# Reshaping a nanobody against a Streptomyces ATP-grasp target RiPP

The surface covered by the nanobody consisted mainly of β-strands, with adjoining loops and the edge of a helix. It belonged to an ATP-grasp target RiPP from Streptomyces, possibly one domain of the full protein. All structures and binding outcomes here were computed, not measured.

Target sequence: MISHVTIDQRDVTYDPRAEQAALPVTIHHRDGVTQPSVLVMDPGQMELYAIQLEQAIAKRKASREAVVR

Starting nanobody: QVQLQESGGGLVQAGGSLKLSCTASGLISSIYYMGWFRQIARKKREFVASIFTSSGTTNYLDSVKGRFIISRDDAKNTLYLQMNSLKPEDTAVYYCAAIARPSSGSGIYVWSYWGQGTQVTVSS

A model of the two together, with the target as the first chain:
């Protein structure tokens, strides 16, 4: 039974022929078994998640600045 | 559906070289991504190198960059790992692995296919 997925500390690779990115991840099972894996993204997903991550970073910055004030 | 067989492991002195081979058989047209992992005693299995079967784009563990070269012979369905300037810390069981995709698509794909492993021992 899958417990969670973690992002590995390795670079994203891009395959220009398939136009896909591969993000290394690890699947963790409740019994402690792990499965090395990759999250594959197409160009639309890459662009969408870049925008959404920028939005999340902006929200984090705004929250930290509010605490200072 | 995919079978992987490693060879080429052995004992080598520090500073030496070894070349590992991995022959793929079965449903090999579905192989998208091939790579090498290693298991150092009492540690988790560690990524070493990978290659996309379509483009040949490679990726390496930082500690092996410049010393190890992954390559593939499409005609023989064989993956290679040329290991140069070997160090005692490279001592491990080396596994060939593959990701197969029956159709293109986004999502999470598991390194589902593994060889039996081949022992590499680097003596000082």

Residues are numbered sequentially along each chain, not by an antibody scheme. All substitutions were in the binder. Initially, its CDR2 loop covered target Thr13, Asp15 and Ala22, while CDR3 paired backbone to backbone with target Pro36, Val38 and Val40. This design was the first lead.

## 1. Asn59Tyr and Ser106Arg

Binder Asn59 packed against target Thr13, and binder Ser106 hydrogen-bonded to target Gln45. With both replaced, predicted binding fell sharply, and no reliable complex emerged. Either larger side chain may have crowded the interface.

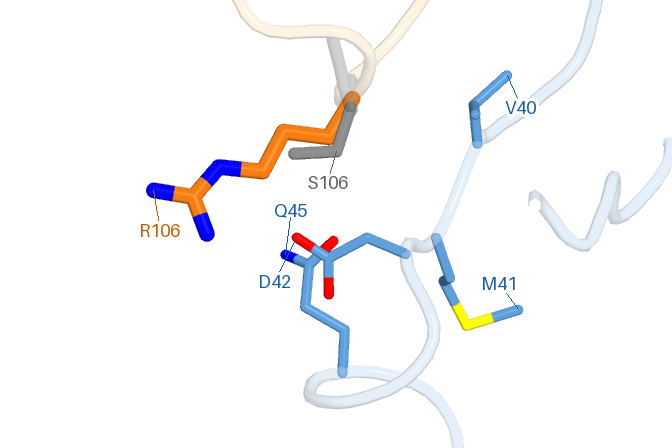
Ser106Arg near target Val40, Asp42 and Gln45, with the old side chain gray, the new one orange and target residues blue. Dashes in these pictures mark polar contacts in a single prediction; the text goes by what most predictions agree on, which may be fewer bonds.

## 2. Tyr32Leu and Gly107Ala

Binder Tyr32 grazed target Asp15, Gln20 and Val40, while binder Gly107 made a backbone hydrogen bond to Val40. In this variant, predicted recognition of the target was intact. Leu32 had no stable contact, but Ala107 kept the backbone bond, suggesting room for a methyl group. Nearby contacts were traded without net benefit, and neither substitution was kept.

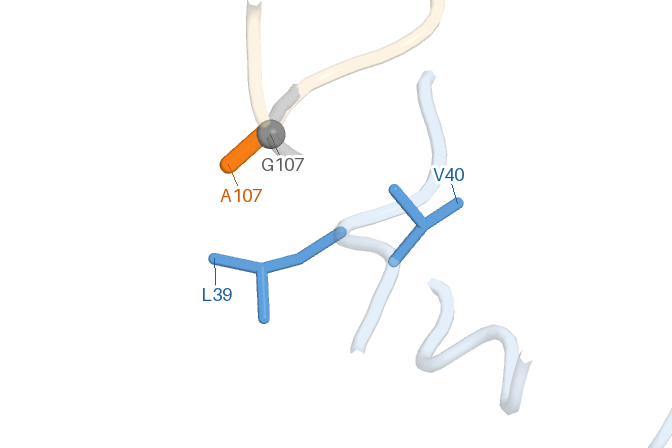
Gly107Ala beside target Leu39 and Val40.

## 3. Tyr32Asp and Ser106Ala

This pair replaced the lightly contacting binder Tyr32 and the serine bonded to target Gln45. Under these substitutions, computed affinity moved downward. Asp32 made no lasting contact, and Ala106 only brushed the target. An acid in the vicinity of target Asp15 may have been unfavorable, although the two effects could not be separated.

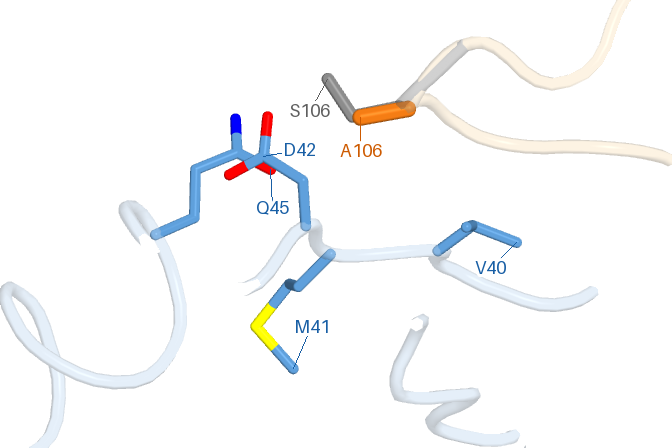
Ser106Ala near target Val40, Asp42 and Gln45.

## 4. Val110Gln and Trp111Ile

Binder Val110 rested on target Gln35. Binder Trp111 bonded to the backbone of target Pro36 and packed against Pro36 and Ser37. The variant was predicted to bind far worse and had no dependable pose. Losing the flat aromatic surface against proline was one plausible cause.

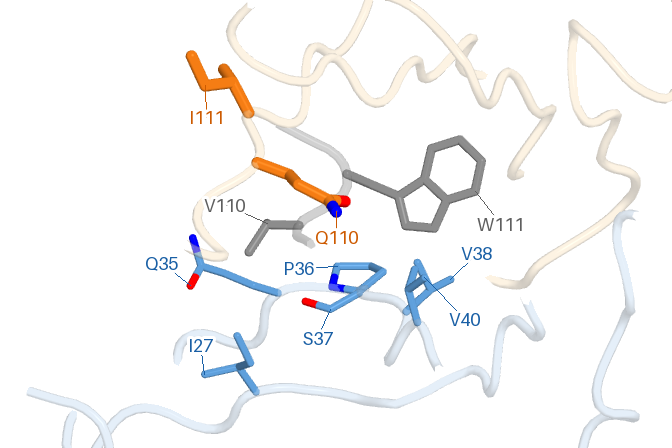
Val110Gln and Trp111Ile overlaid on the earlier pose, near target Gln35, Pro36 and Ser37.

## 5. Phe52Trp and Thr57Ile

Binder Phe52 lay against target Thr13, Asp15 and Ala22, and binder Thr57 skimmed target Tyr14 and Pro16. The variant's modelled binding outperformed the current lead. Trp52 hydrogen-bonded to target Thr13 and covered Asp15, Gln20, Ala21 and Ala22, while Ile57 packed on Pro16. The indole probably suited this patch by offering both a broader ring and an NH donor. This variant became the lead.

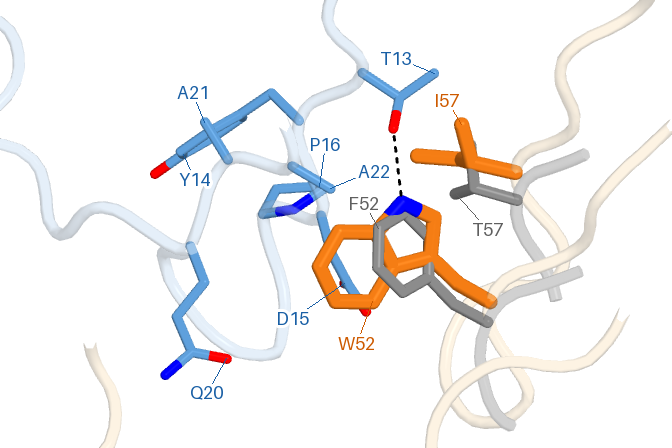
Phe52Trp and Thr57Ile against target Thr13, Asp15, Pro16 and Ala22.

## 6. Ser54Thr and Ile108Ser

Binder Ser54 hydrogen-bonded to target Asp15, and binder Ile108 packed against target Val5, Ile27 and Leu39. Incorporating the pair greatly reduced predicted affinity, leaving the binding mode unresolved. Threonine retained a hydroxyl, so the likelier cause was a small, polar serine facing three hydrophobic side chains.

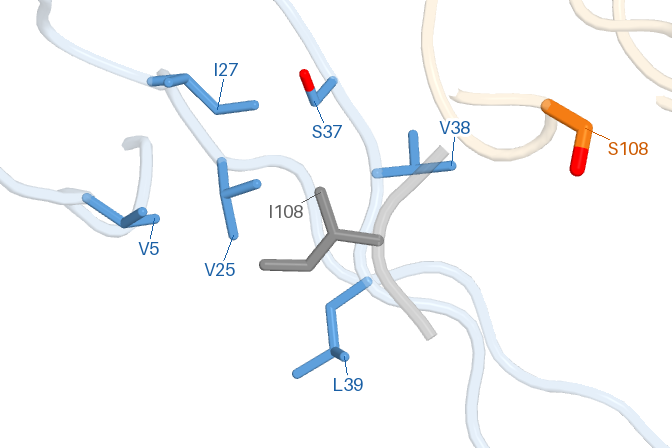
Ile108Ser overlaid on the earlier pose, near target Val5, Ile27 and Leu39.

## 7. Ser106His and Trp111Tyr

Binder Ser106 bonded to target Gln45, while binder Trp111 covered target Pro36 and Ser37. With these substitutions, predicted binding went up. His106 kept the hydrogen bond and added packing on Gln45, which may have helped. Tyr111 preserved the backbone bond and packing at Pro36, so a smaller ring seemed sufficient. Although binder Tyr33 and Ser54 lost hydrogen bonds, both substitutions were carried forward.

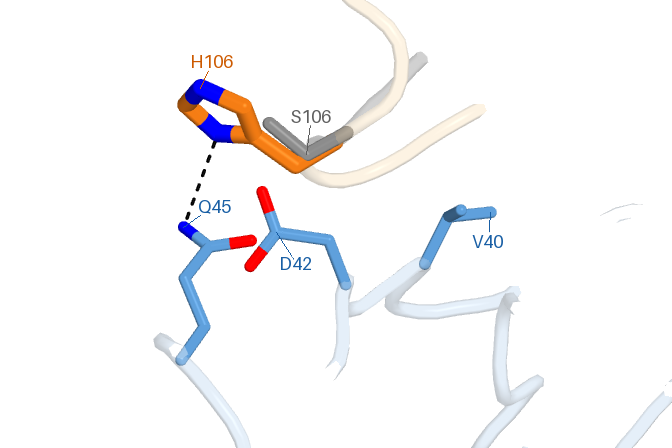
Ser106His near target Val40, Asp42 and Gln45.

## 8. Gly105Thr and Tyr111Gln

The backbone of binder Gly105 bonded to target Gln20, and binder Tyr111 held target Pro36. In this variant, computed recognition was much poorer, with no credible pose. Glutamine lacked a ring to lay against proline, and threonine may have restricted the loop.

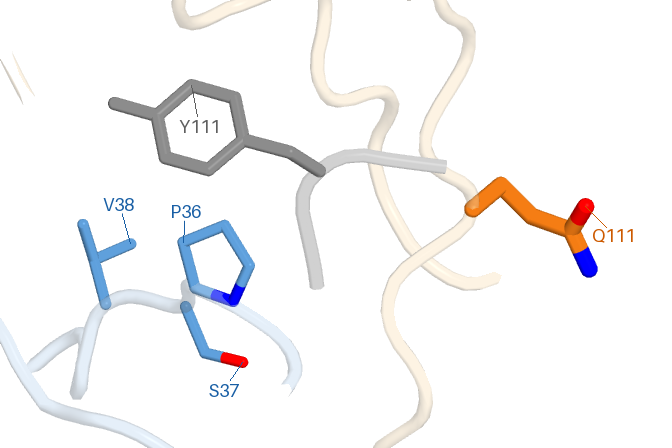
Tyr111Gln overlaid on the earlier pose, near target Pro36, Ser37 and Val38.

## 9. His106Gly and Val110Thr

Binder His106 bonded to and packed on target Gln45, while binder Val110 touched target Gln35. Under this pair, predicted affinity moved upward. Thr110, similar in shape to valine, kept the Gln35 packing and added a hydrogen bond to target Ser37, a plausible source of the gain. Gly106 made little contact, showing that the Gln45 bond was dispensable here. Binder Ser54 regained its bond to target Asp15, while binder Gly105 lost its bond to Gln20. This variant became the lead.

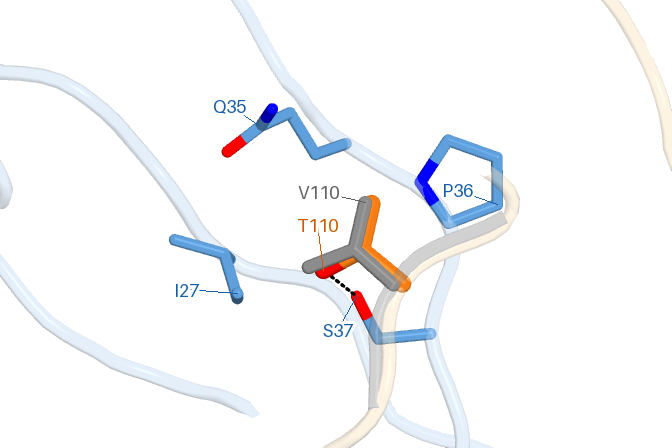
Val110Thr near target Gln35, Pro36 and Ser37.

## 10. Ser54Asp and Gly105Ser

Binder Ser54 bonded to target Asp15 and, through a backbone hydrogen bond, to Arg17. Binder Gly105 just reached target Gln20. The variant was predicted to bind worse. Asp54 kept the Arg17 bond but placed a negative charge beside Asp15, probably exchanging attraction for repulsion. Ser105 found no stable partner.

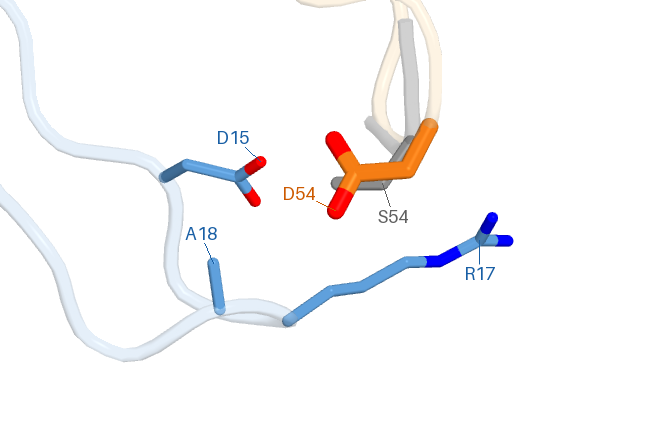
Ser54Asp beside target Asp15 and Arg17.

## 11. Tyr109Phe and Tyr111Lys

Binder Tyr109 paired with the backbone of target Val38 and packed on Val40, while binder Tyr111 engaged target Pro36. Modelled binding fell far short of the current lead, and the placement was uncertain. Phenylalanine removed only a hydroxyl, so suspicion fell mainly on the charged, flexible lysine.

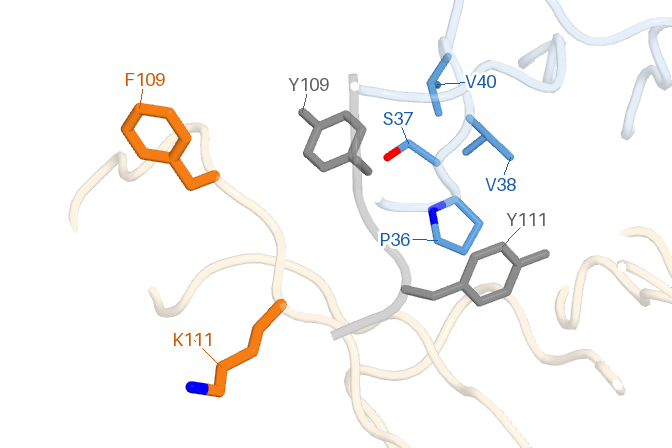
Tyr109Phe and Tyr111Lys overlaid on the earlier pose, near target Pro36, Val38 and Val40.

## 12. Ile57Arg and Ile99Arg

Binder Ile57 packed on target Thr13 and Pro16, and binder Ile99 on target Val38. Incorporating both arginines severely reduced predicted affinity, and no convincing complex formed. Long, charged side chains probably fitted these largely nonpolar contacts poorly.

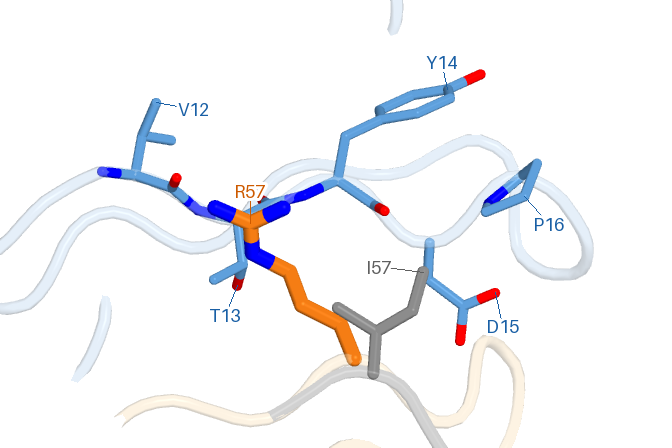
Ile57Arg overlaid on the earlier pose, near target Thr13, Asp15 and Pro16.

## 13. Tyr32Asn and Gly107Phe

In the current lead, binder Tyr32 hydrogen-bonded to target Gln20, and binder Gly107 to the backbone of target Val40. With both replaced, predicted binding dropped steeply. Asn32 scarcely reached Gln20, whereas Phe107 kept the backbone bond and added packing on target Leu39. The lost bond or strain from the bulky ring may have contributed, but the contacts did not explain so large a decline.

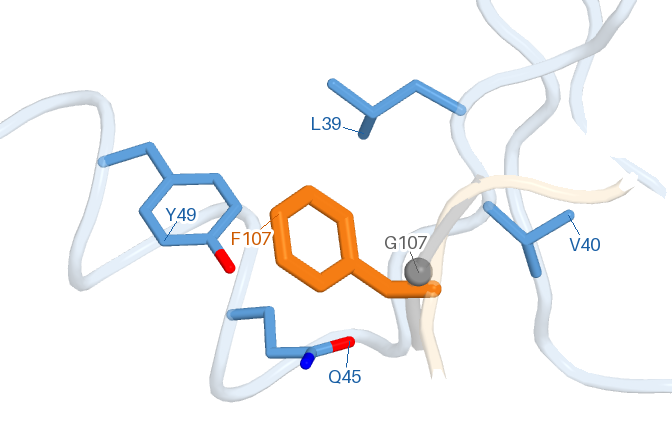
Gly107Phe near target Leu39, Val40, Gln45 and Tyr49.

## 14. Gly106Glu and Ile108Ala

Binder Gly106 lightly touched target Val40 and Gln45, while binder Ile108 covered target Val5, Ile27 and Leu39. Predicted recognition was far poorer in this variant, which lacked a trustworthy pose. Alanine probably left the hydrophobic patch underfilled, and glutamate may have been repelled by nearby target Asp42.

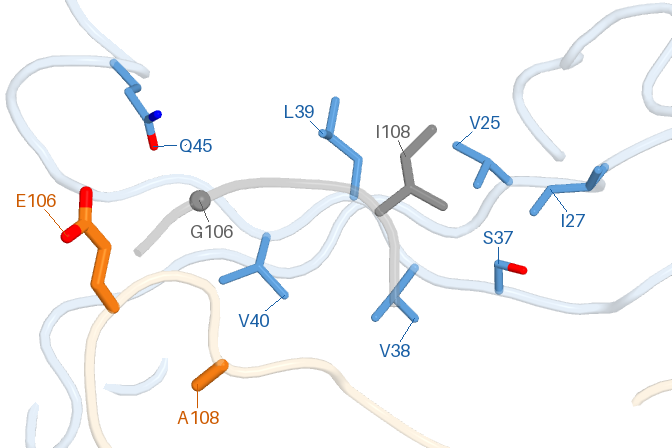
Ile108Ala and Gly106Glu overlaid on the earlier pose, near target Ile27, Leu39 and Gln45.

## 15. Tyr33Phe and Ile57Thr

Binder Tyr33 packed on target Ala22 and Val38, and binder Ile57 on target Thr13 and Pro16. Under these substitutions, computed affinity hardly moved. Phe33 kept both contacts, suggesting that the hydroxyl was unnecessary. Thr57 made only glancing contact, which hinted that Trp52 had supplied most of the gain in variant 5. The lead was unchanged.

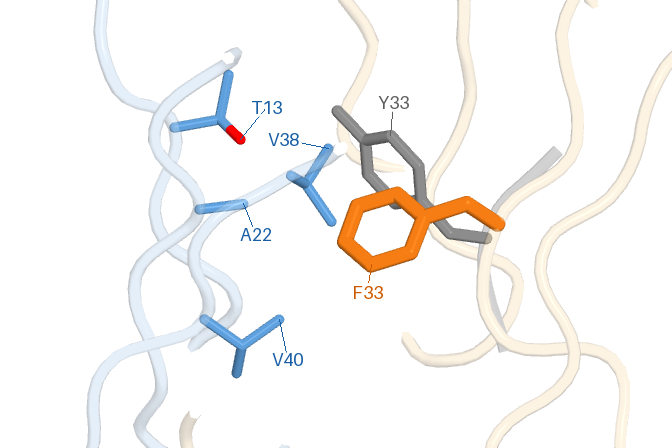
Tyr33Phe near target Thr13, Ala22 and Val38.

## 16. Ser54Ile and Gly106Gln

Binder Ser54 bonded to target Asp15 and Arg17, whereas binder Gly106 made only marginal contact. The variant was predicted to bind much worse. Ile54 lost both bonds, and binder Ile57 slipped off target Pro16. Gln106 bonded to target Asp42 and packed on Asp42 and Gln45, but these additions apparently could not offset the weakened CDR2 contacts.

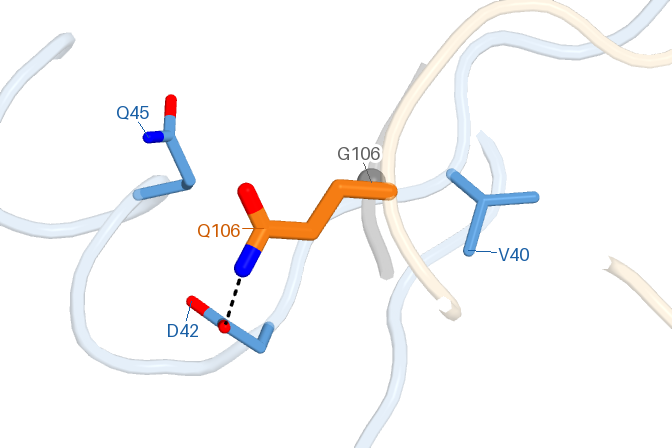
Gly106Gln near target Val40, Asp42 and Gln45.

## 17. Trp52Lys and Ile57Leu

Binder Trp52 bonded to target Thr13 and covered Asp15 and Gln20 through Ala22, while binder Ile57 touched target Thr13 and Pro16. Modelled binding greatly underperformed the current lead, with no well-defined pose. Leucine was a conservative replacement, so loss of the broad indole was the likelier cause.

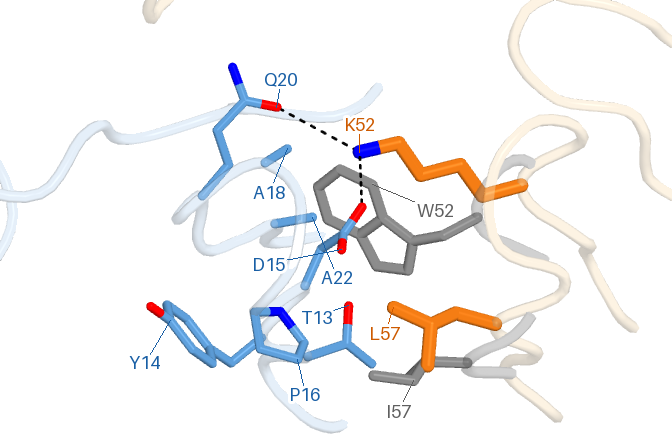
Trp52Lys and Ile57Leu near target Thr13, Asp15, Pro16 and Ala22.

## 18. Gly107Glu and Tyr111Pro

Binder Gly107 and Tyr111 made backbone bonds to target Val40 and Pro36, at opposite ends of the paired strand. Incorporating these substitutions sharply reduced predicted affinity, and the complex could not be placed reliably. Proline lacks both a backbone NH and an aromatic ring, so it probably disrupted the pairing. Glutamate also brought charge near target Leu39.

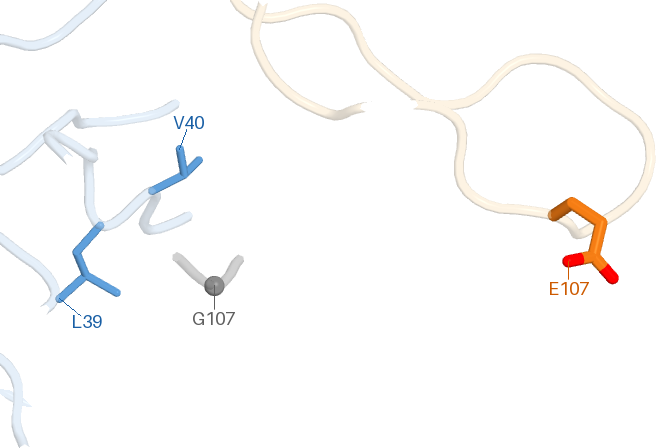
Gly107Glu overlaid on the earlier pose, beside target Leu39 and Val40.

## The resulting design

Variant 9 was the best overall, with a confidently modelled interface and far better predicted binding than the start. It carried Phe52Trp, Thr57Ile, Ser106Gly, Val110Thr and Trp111Tyr.

Final nanobody: QVQLQESGGGLVQAGGSLKLSCTASGLISSIYYMGWFRQIARKKREFVASIWTSSGITNYLDSVKGRFIISRDDAKNTLYLQMNSLKPEDTAVYYCAAIARPSSGGGIYTYSYWGQGTQVTVSS

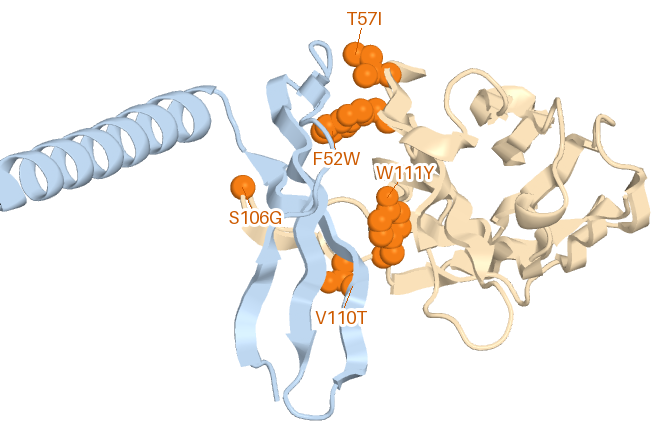
The final complex, with the target pale blue, the binder pale orange and side chains differing from the start as orange spheres.

## What the predictions favored

Because substitutions came in pairs, preferences at single positions remained inferences. In CDR3, the predictions favored unbroken backbone pairing of binder positions 107, 109 and 111 with target Val40, Val38 and Pro36. The preferred side chains were glycine or alanine at 107, isoleucine at 108 against the target's hydrophobic patch, threonine at 110 beside target Ser37, and an aromatic ring at 111 against target Pro36. Position 106 needed no side chain.

In CDR2, they favored tryptophan at binder position 52, spanning target Thr13 to Ala22, and serine at 54 facing target Asp15. Either tyrosine or phenylalanine served at binder position 33, and the best design retained Ile99 against target Val38.

The predictions disfavored an acid beside target Asp15, charged residues at nonpolar contacts, a smaller side chain at binder position 108, and any tested loss of the rings at 52 and 111.